The target is an Hpt domain-containing protein from Coprobacillaceae.

Target sequence: MNLKEAYQQFGGDYQGVMTRLQNEEMITRLAKKFIDDESYQSLKENLEKNNIDEAFRFVHTLKGICSNFGFNDLYESSCLLTEELRNRQTEHVEEYFKKITNDYEKVIQALKQLD

Starting minibinder sequence: MDDDFLEDAAEFLVRKMRRLAELRQQGNRAGARAVKREIIEAFALMSILLDDEELEELARRIEREKEEAARERR

In silico complex, binder last:
């Protein structure tokens, strides 16, 4: 699977990331580094421990990564949780994190299939 | 981290920095702003995804690329 096909699979902004970074091979290798990025797992662990300040840091980092790569769905779900935690609200945390998990798994599944 | 990746990343950044300088010299304000944004966004992403050792190596390779480019222009 090539980079364009992976972006099609998870519904990302391929044109946007190509405009920003221009080098498809470099983008592919950075995207593979995202597979090993700890932000999602650290977010999960800190939410489980009710460490809201740390969870905010990791979801804010995850949001930034998604903005740069054009991971649209994961960007939007990360925004929802970022704002919930910014306001120190916990009413929707479980719901928003479930959305993040679903969107994250779509991206990771596609990225693991890159040549 | 692959040496080929860090080499490619350094080459990309140096090429963009050189392009930025060219656009500024030409007075192309809009083009310079766009290239500057590309550099900032690429570096921000690399800063998040690369560890400290990889970032140190990237910095060394950027310097080597700049020195090699300067020598070739002479």
């Amino acid at each position: 699977m090539n980079l364009k096909e992976a972006y099609q699979q998870f519904g990302g902004d391929y044109q946007g990331v190509m405009t920003r970074l221009q080098n498809e091979e470099m983008i592919t290798r950075l995207a593979k580094k995202f597979i090993d990025d700890e932000s999602y797992q650290s977010l999960k662990e800190n939410l489980e421990k009710n460490n809201i300040d740390e969870a905010f840091r990791f979801v804010h980092t995850l949001k930034g990564i998604c903005s740069n790569f054009g991971f649209n769905d994961l960007y939007e779900s990360s925004c929802l949780l970022t704002e919930e935690l910014r306001n120190r609200q916990t009413e929707h945390v479980e719901e928003y994190f479930k959305k993040i998990t679903n969107d994250y798994e779509k991206v990771i599944q596609a990225l693991k299939q890159l040549d | 981290m692959d040496d080929d990746f860090l080499e490619d990343a350094a080459e990309f950044l140096v090429r963009k920095m050189r392009r930025l300088a060219e656009l500024r010299q030409q007075g192309n304000r809009a083009g310079a702003r766009a290239v500057k944004r590309e550099i900032i966004e690429a570096f921000a992403l690399m800063s998040i995804l690369l560890d400290d050792e990889e970032l140190e190596e990237l910095a060394r390779r950027i310097e080597r690329e700049k020195e090699e480019a300067a020598r070739e222009r002479r």

All structures and binding effects here are computed, and only experiments could confirm them.

The first mutant, D4->E in the binder's first helix, leaves predicted affinity essentially unchanged. D4 only grazes target R29, and the longer glutamate finds no lasting partner, so little seems to depend on this side chain. The starting design remains the parent sequence.

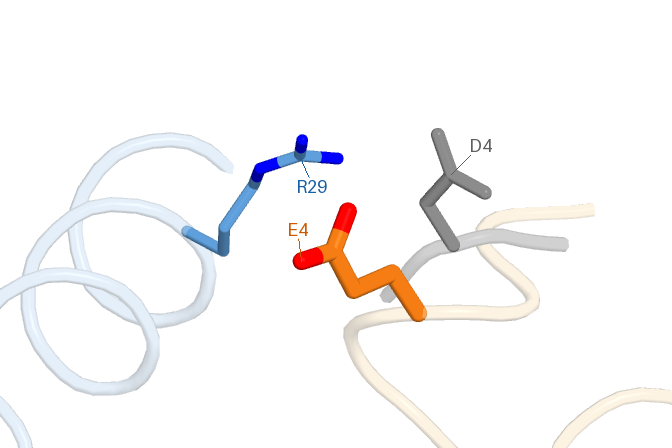
D4->E beside target R29, with the old side chain in gray, the new one in orange and target residues in blue. The close-ups each come from a single predicted structure, whose polar contacts are dashed; some don't hold up in repeat predictions, and the text doesn't count them.

Combining F5->E with L45->W is predicted to be severely damaging. In the parent sequence, F5 lies against target R29 and L30, while L45, in the second helix, meets target I65, N68 and F69. The mutant cannot be placed reliably. Charge at one hydrophobic contact or bulk at the other could be responsible, and neither change is kept.

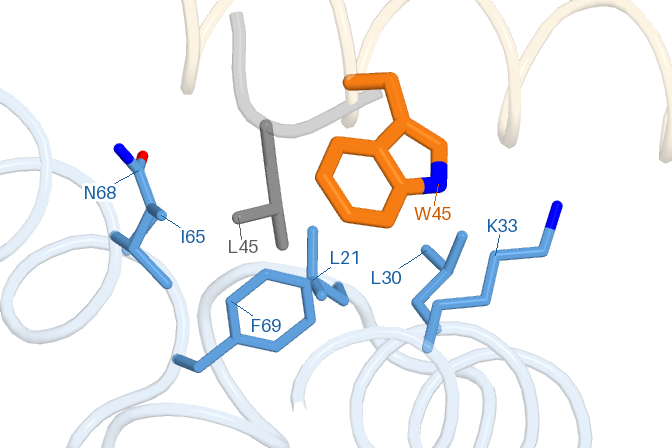
L45->W with target L21, L30, K33, I65, N68 and F69.

With L50->K, predicted affinity is lower. This loop leucine rests on target K33, and a lysine would put like charges together. Repulsion is plausible, but the mutant's pose is too uncertain to show it. L50 stays.

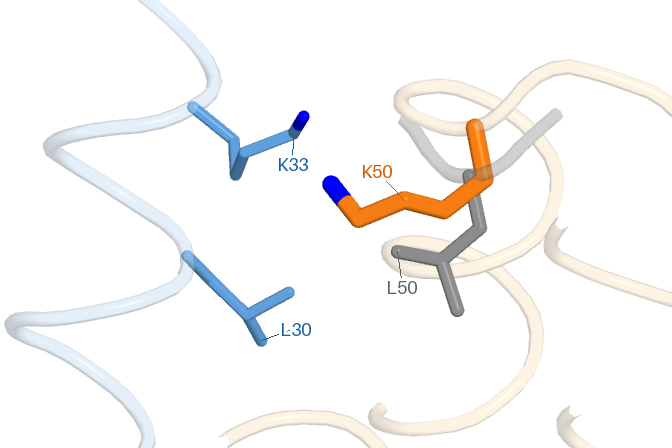
L50->K with target L30 and K33.

The pair F5->N and F12->D gives a large predicted loss. F5 covers target R29 and L30, and F12 covers target L21 and M26. No dependable binding mode emerges, probably because small polar groups replace much of the first helix's nonpolar face. Both changes are dropped.

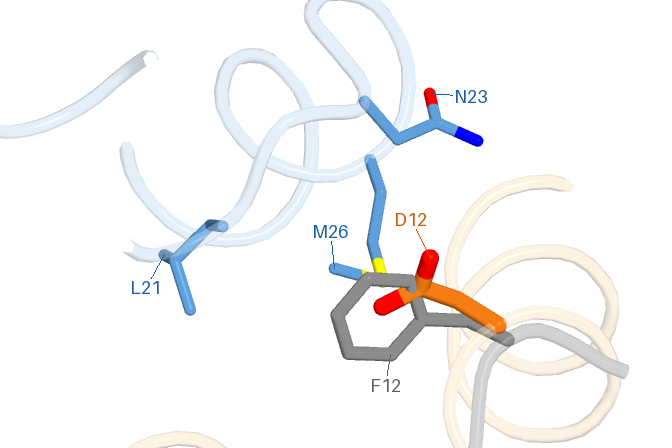
F12->D with target L21, N23 and M26, the mutant superimposed on the earlier design's pose.

A44->E, in the second helix, is computed to be favorable. Neither side chain touches the target consistently, so the position's own contacts do not explain the gain. Elsewhere, the backbone of binder M1 gains a hydrogen bond to target R29 and binder L49 reaches target F34, perhaps through a small shift in docking. This mutant becomes the parent sequence.

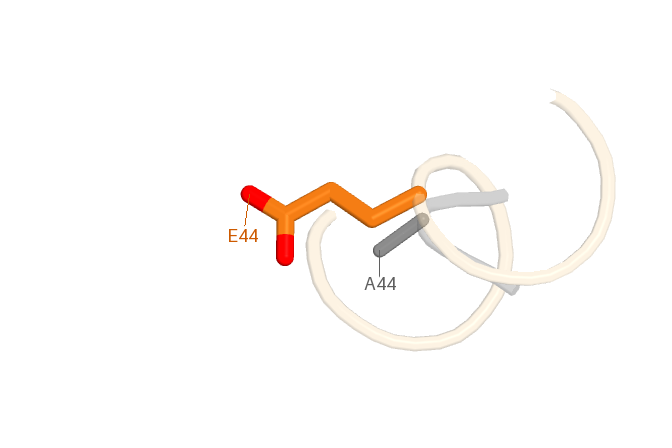
A44->E, with no target residue near enough to be drawn.

L45->R makes the modelled interaction weaker. The arginine hydrogen-bonds to the backbone of target N68 and lies along target R20 and L21, but gives up leucine's packing on I65 and F69 and brings its charge close to R20. Binder I48 and L49 also lose target T61 and L30, respectively. A new hydrogen bond apparently cannot repay the lost hydrophobic fit, and L45 is retained.

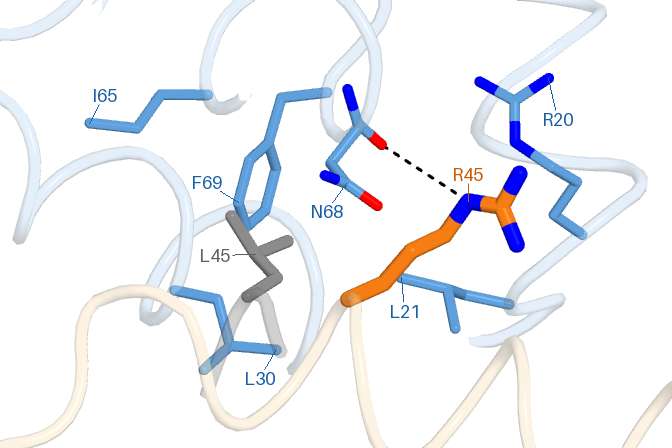
L45->R with target R20, L21, L30, I65, N68 and F69.

Together, F12->V and E41->G produce a large predicted gain. F12 spans target L21, Q22 and M26, whereas valine packs only on M26. Position 41 just brushes target N68 before and after. Binder K16 now hydrogen-bonds to the backbone of target R20 and binder E38 packs on that residue, although M1 loses its hydrogen bond. Smaller side chains may let the helices settle closer, but the credit cannot be divided. Both changes enter the parent sequence.

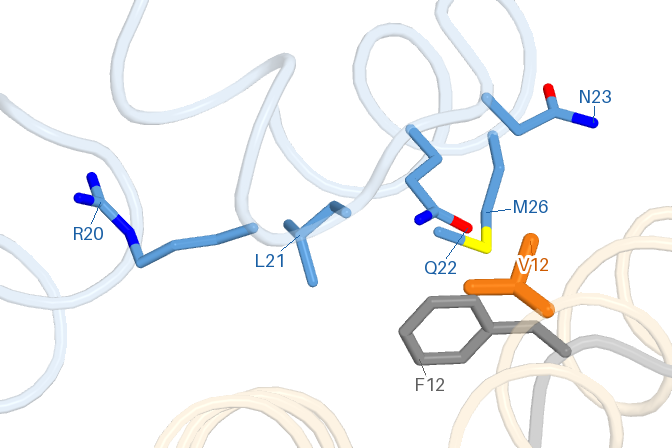
F12->V with target R20, L21, Q22, N23 and M26.

For D2->T with E54->G, predicted affinity is much lower. D2 forms a salt bridge with target R29, and E54, in the third helix, forms one with target K33. Threonine keeps a hydrogen bond to R29, while glycine makes no steady contact and may loosen its helix. The lost charge pairing is a likely cause, though the two effects cannot be separated. Both acids stay.

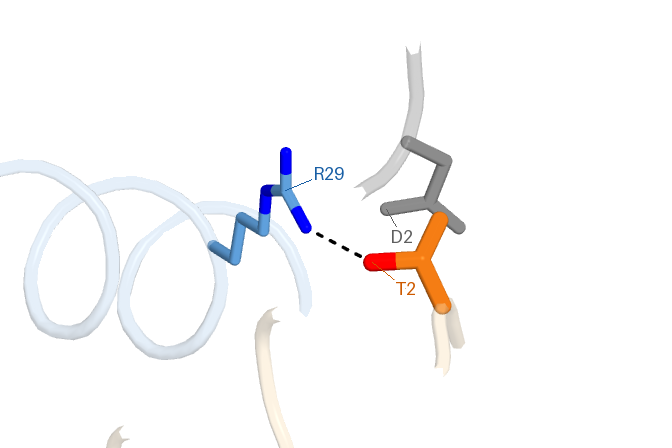
D2->T with target R29, the old binder superimposed on the new pose.

I48->T is computed to be unfavorable. Isoleucine in the second helix packs on target T61 and I65. Threonine keeps I65, touches F69 and hydrogen-bonds to N68, but leaves T61. The larger nonpolar side chain seems worth more than the polar contact, and the parent sequence keeps it.

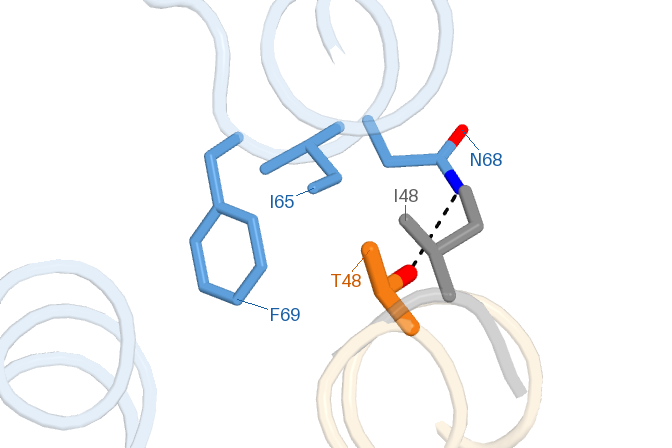
I48->T with target I65, N68 and F69, the old binder superimposed on the new pose.

The mutant carrying E44->L and L45->Q shows a large predicted loss. E44 only skims target G64 and N68, whereas L45 sits against I65, N68 and F69. The mutant has no well-defined pose. A polar group at 45 is the natural suspect, given the arginine result, but removing E44 may also contribute. Neither change is adopted.

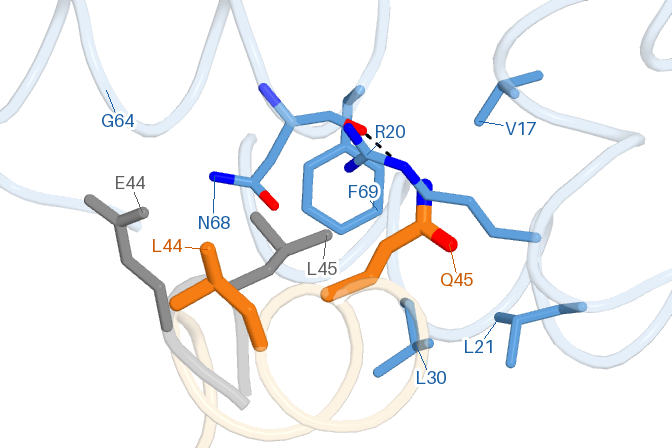
E44->L and L45->Q with target V17, R20, L21, L30, G64, N68 and F69.

E38->R is predicted to be strongly damaging. The glutamate, in the second helix, packs on target R20, while arginine makes only glancing contact with T19 and R20. Binder R15 also loses its hydrogen bond to target Q22. Reversing the charge next to a target arginine probably pushes this edge apart, so E38 remains.

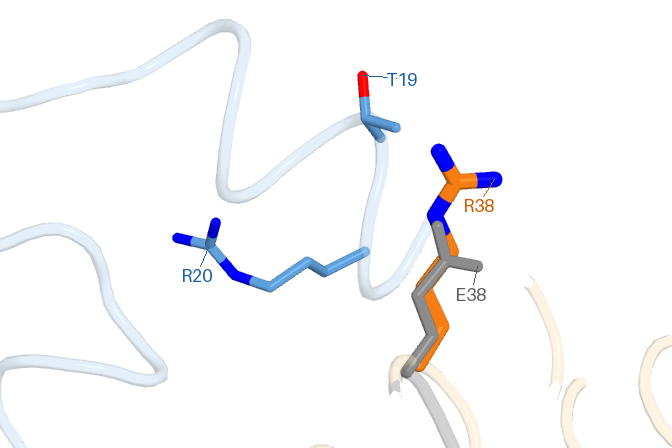
E38->R with target T19 and R20.

After L50->F, the modelled interaction gets much weaker. The ring keeps leucine's contact with target K33 and adds L30, and binder F5 also reaches K33. These contacts do not account for the loss, though the ring might crowd the loop. Leucine is kept.

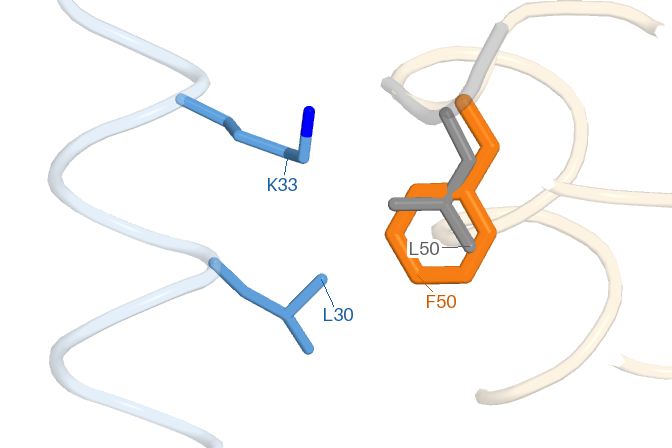
L50->F with target L30 and K33.

F5->Q is computed to be highly unfavorable. Phenylalanine now covers target M26, R29 and L30, and glutamine holds on to R29 alone. Binder M1 picks up L30, apparently without compensating. This single change suggests that position 5 needs a substantial hydrophobic group, consistent with both earlier pairs that removed it. F5 stays.

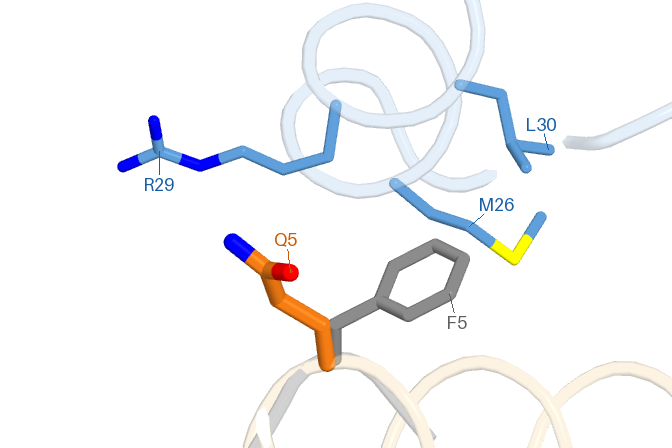
F5->Q with target M26, R29 and L30.

A9->I, in the first helix, is predicted to be advantageous. Alanine hardly reaches target M26, whereas isoleucine packs against it, likely filling spare room beside the methionine. Binder F5 gains target K33 and binder D8 gains M26, while binder E38 and M46 lose their packing on target R20 and M26, respectively. The change joins the parent sequence.

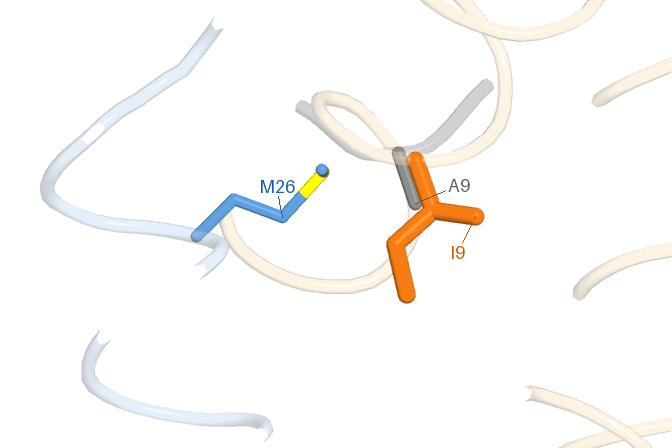
A9->I with target M26.

D8->I with R15->A is predicted to be tolerated, with no clear gain. D8 packs on target N23 and M26 but sits near the like charge of E25. Isoleucine packs on all three without that repulsion, while alanine gives up R15's hydrogen bond to target Q22. Binder E44 gains a hydrogen bond to target N68. These effects may cancel or may each be small, and the parent sequence stands.

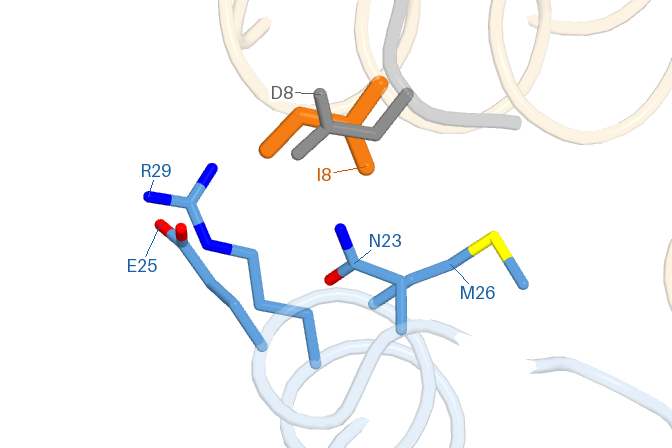
D8->I with target N23, E25, M26 and R29.

Pairing D8->I with E11->K leaves predicted affinity about level. I8 again lies on target N23, E25 and M26, and position 11 has no stable target contact with either charge. Binder E38 regains target R20, and E44 again bonds to target N68. Since R15 is present this time, relieving the charge mismatch at 8 appears to offer little. Neither change is carried forward.

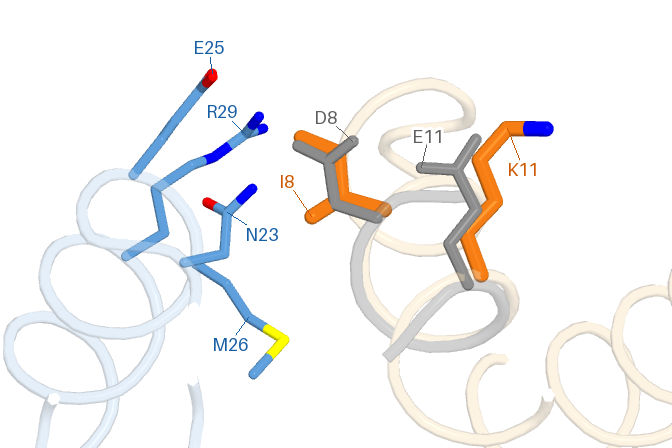
D8->I and E11->K with target N23, E25, M26 and R29.

The best design overall carries A9->I, F12->V, E41->G and A44->E. Its predicted affinity is much higher than that of the starting design, and its interface is modelled with confidence.

Final sequence: MDDDFLEDIAEVLVRKMRRLAELRQQGNRAGARAVKREIIGAFELMSILLDDEELEELARRIEREKEEAARERR

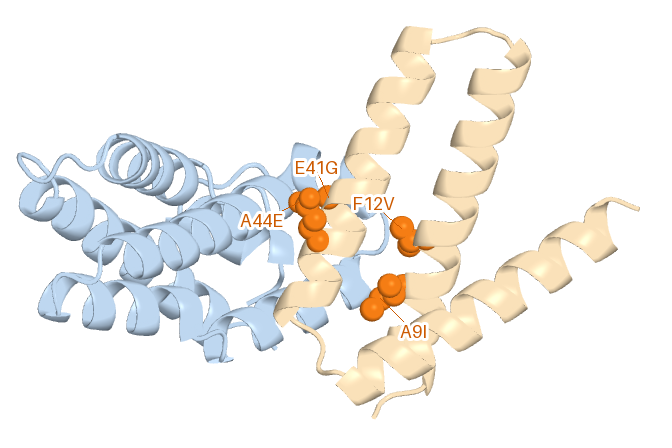
The final complex, with the target in pale blue, the binder in pale orange and side chains that differ from the start as orange spheres.

The predictions favor a hydrophobic face fitted closely to this target. On the binder's first helix, that means an aromatic F5 over target M26, R29, L30 and K33, with branched aliphatic residues at 9 and 12 around M26 and L21. On the second, L45 and I48 cover the target patch formed by T61, I65, N68 and F69, while M46 and L49 meet target L30, with L49 extending to K33, F34, D37 and F69. Leucine suits position 50, against target K33.

Around this face, the models favor acids at binder positions 2, 54 and 38, near target R29, K33 and R20, although 2 and 54 were only changed together. Glutamate is preferred to alanine at 44, for unclear reasons. G41, introduced with V12, hydrogen-bonds through its backbone to target N68, and binder R15 and K16 bond to target Q22 and the R20 backbone. Binder positions 4, 8, 11 and 15 appear tolerant of the changes tried. The predictions argue against polar residues at 5, 45 and 48, positive charge at 38, 45 or 50, and an aromatic ring at 50, even when a change adds contacts.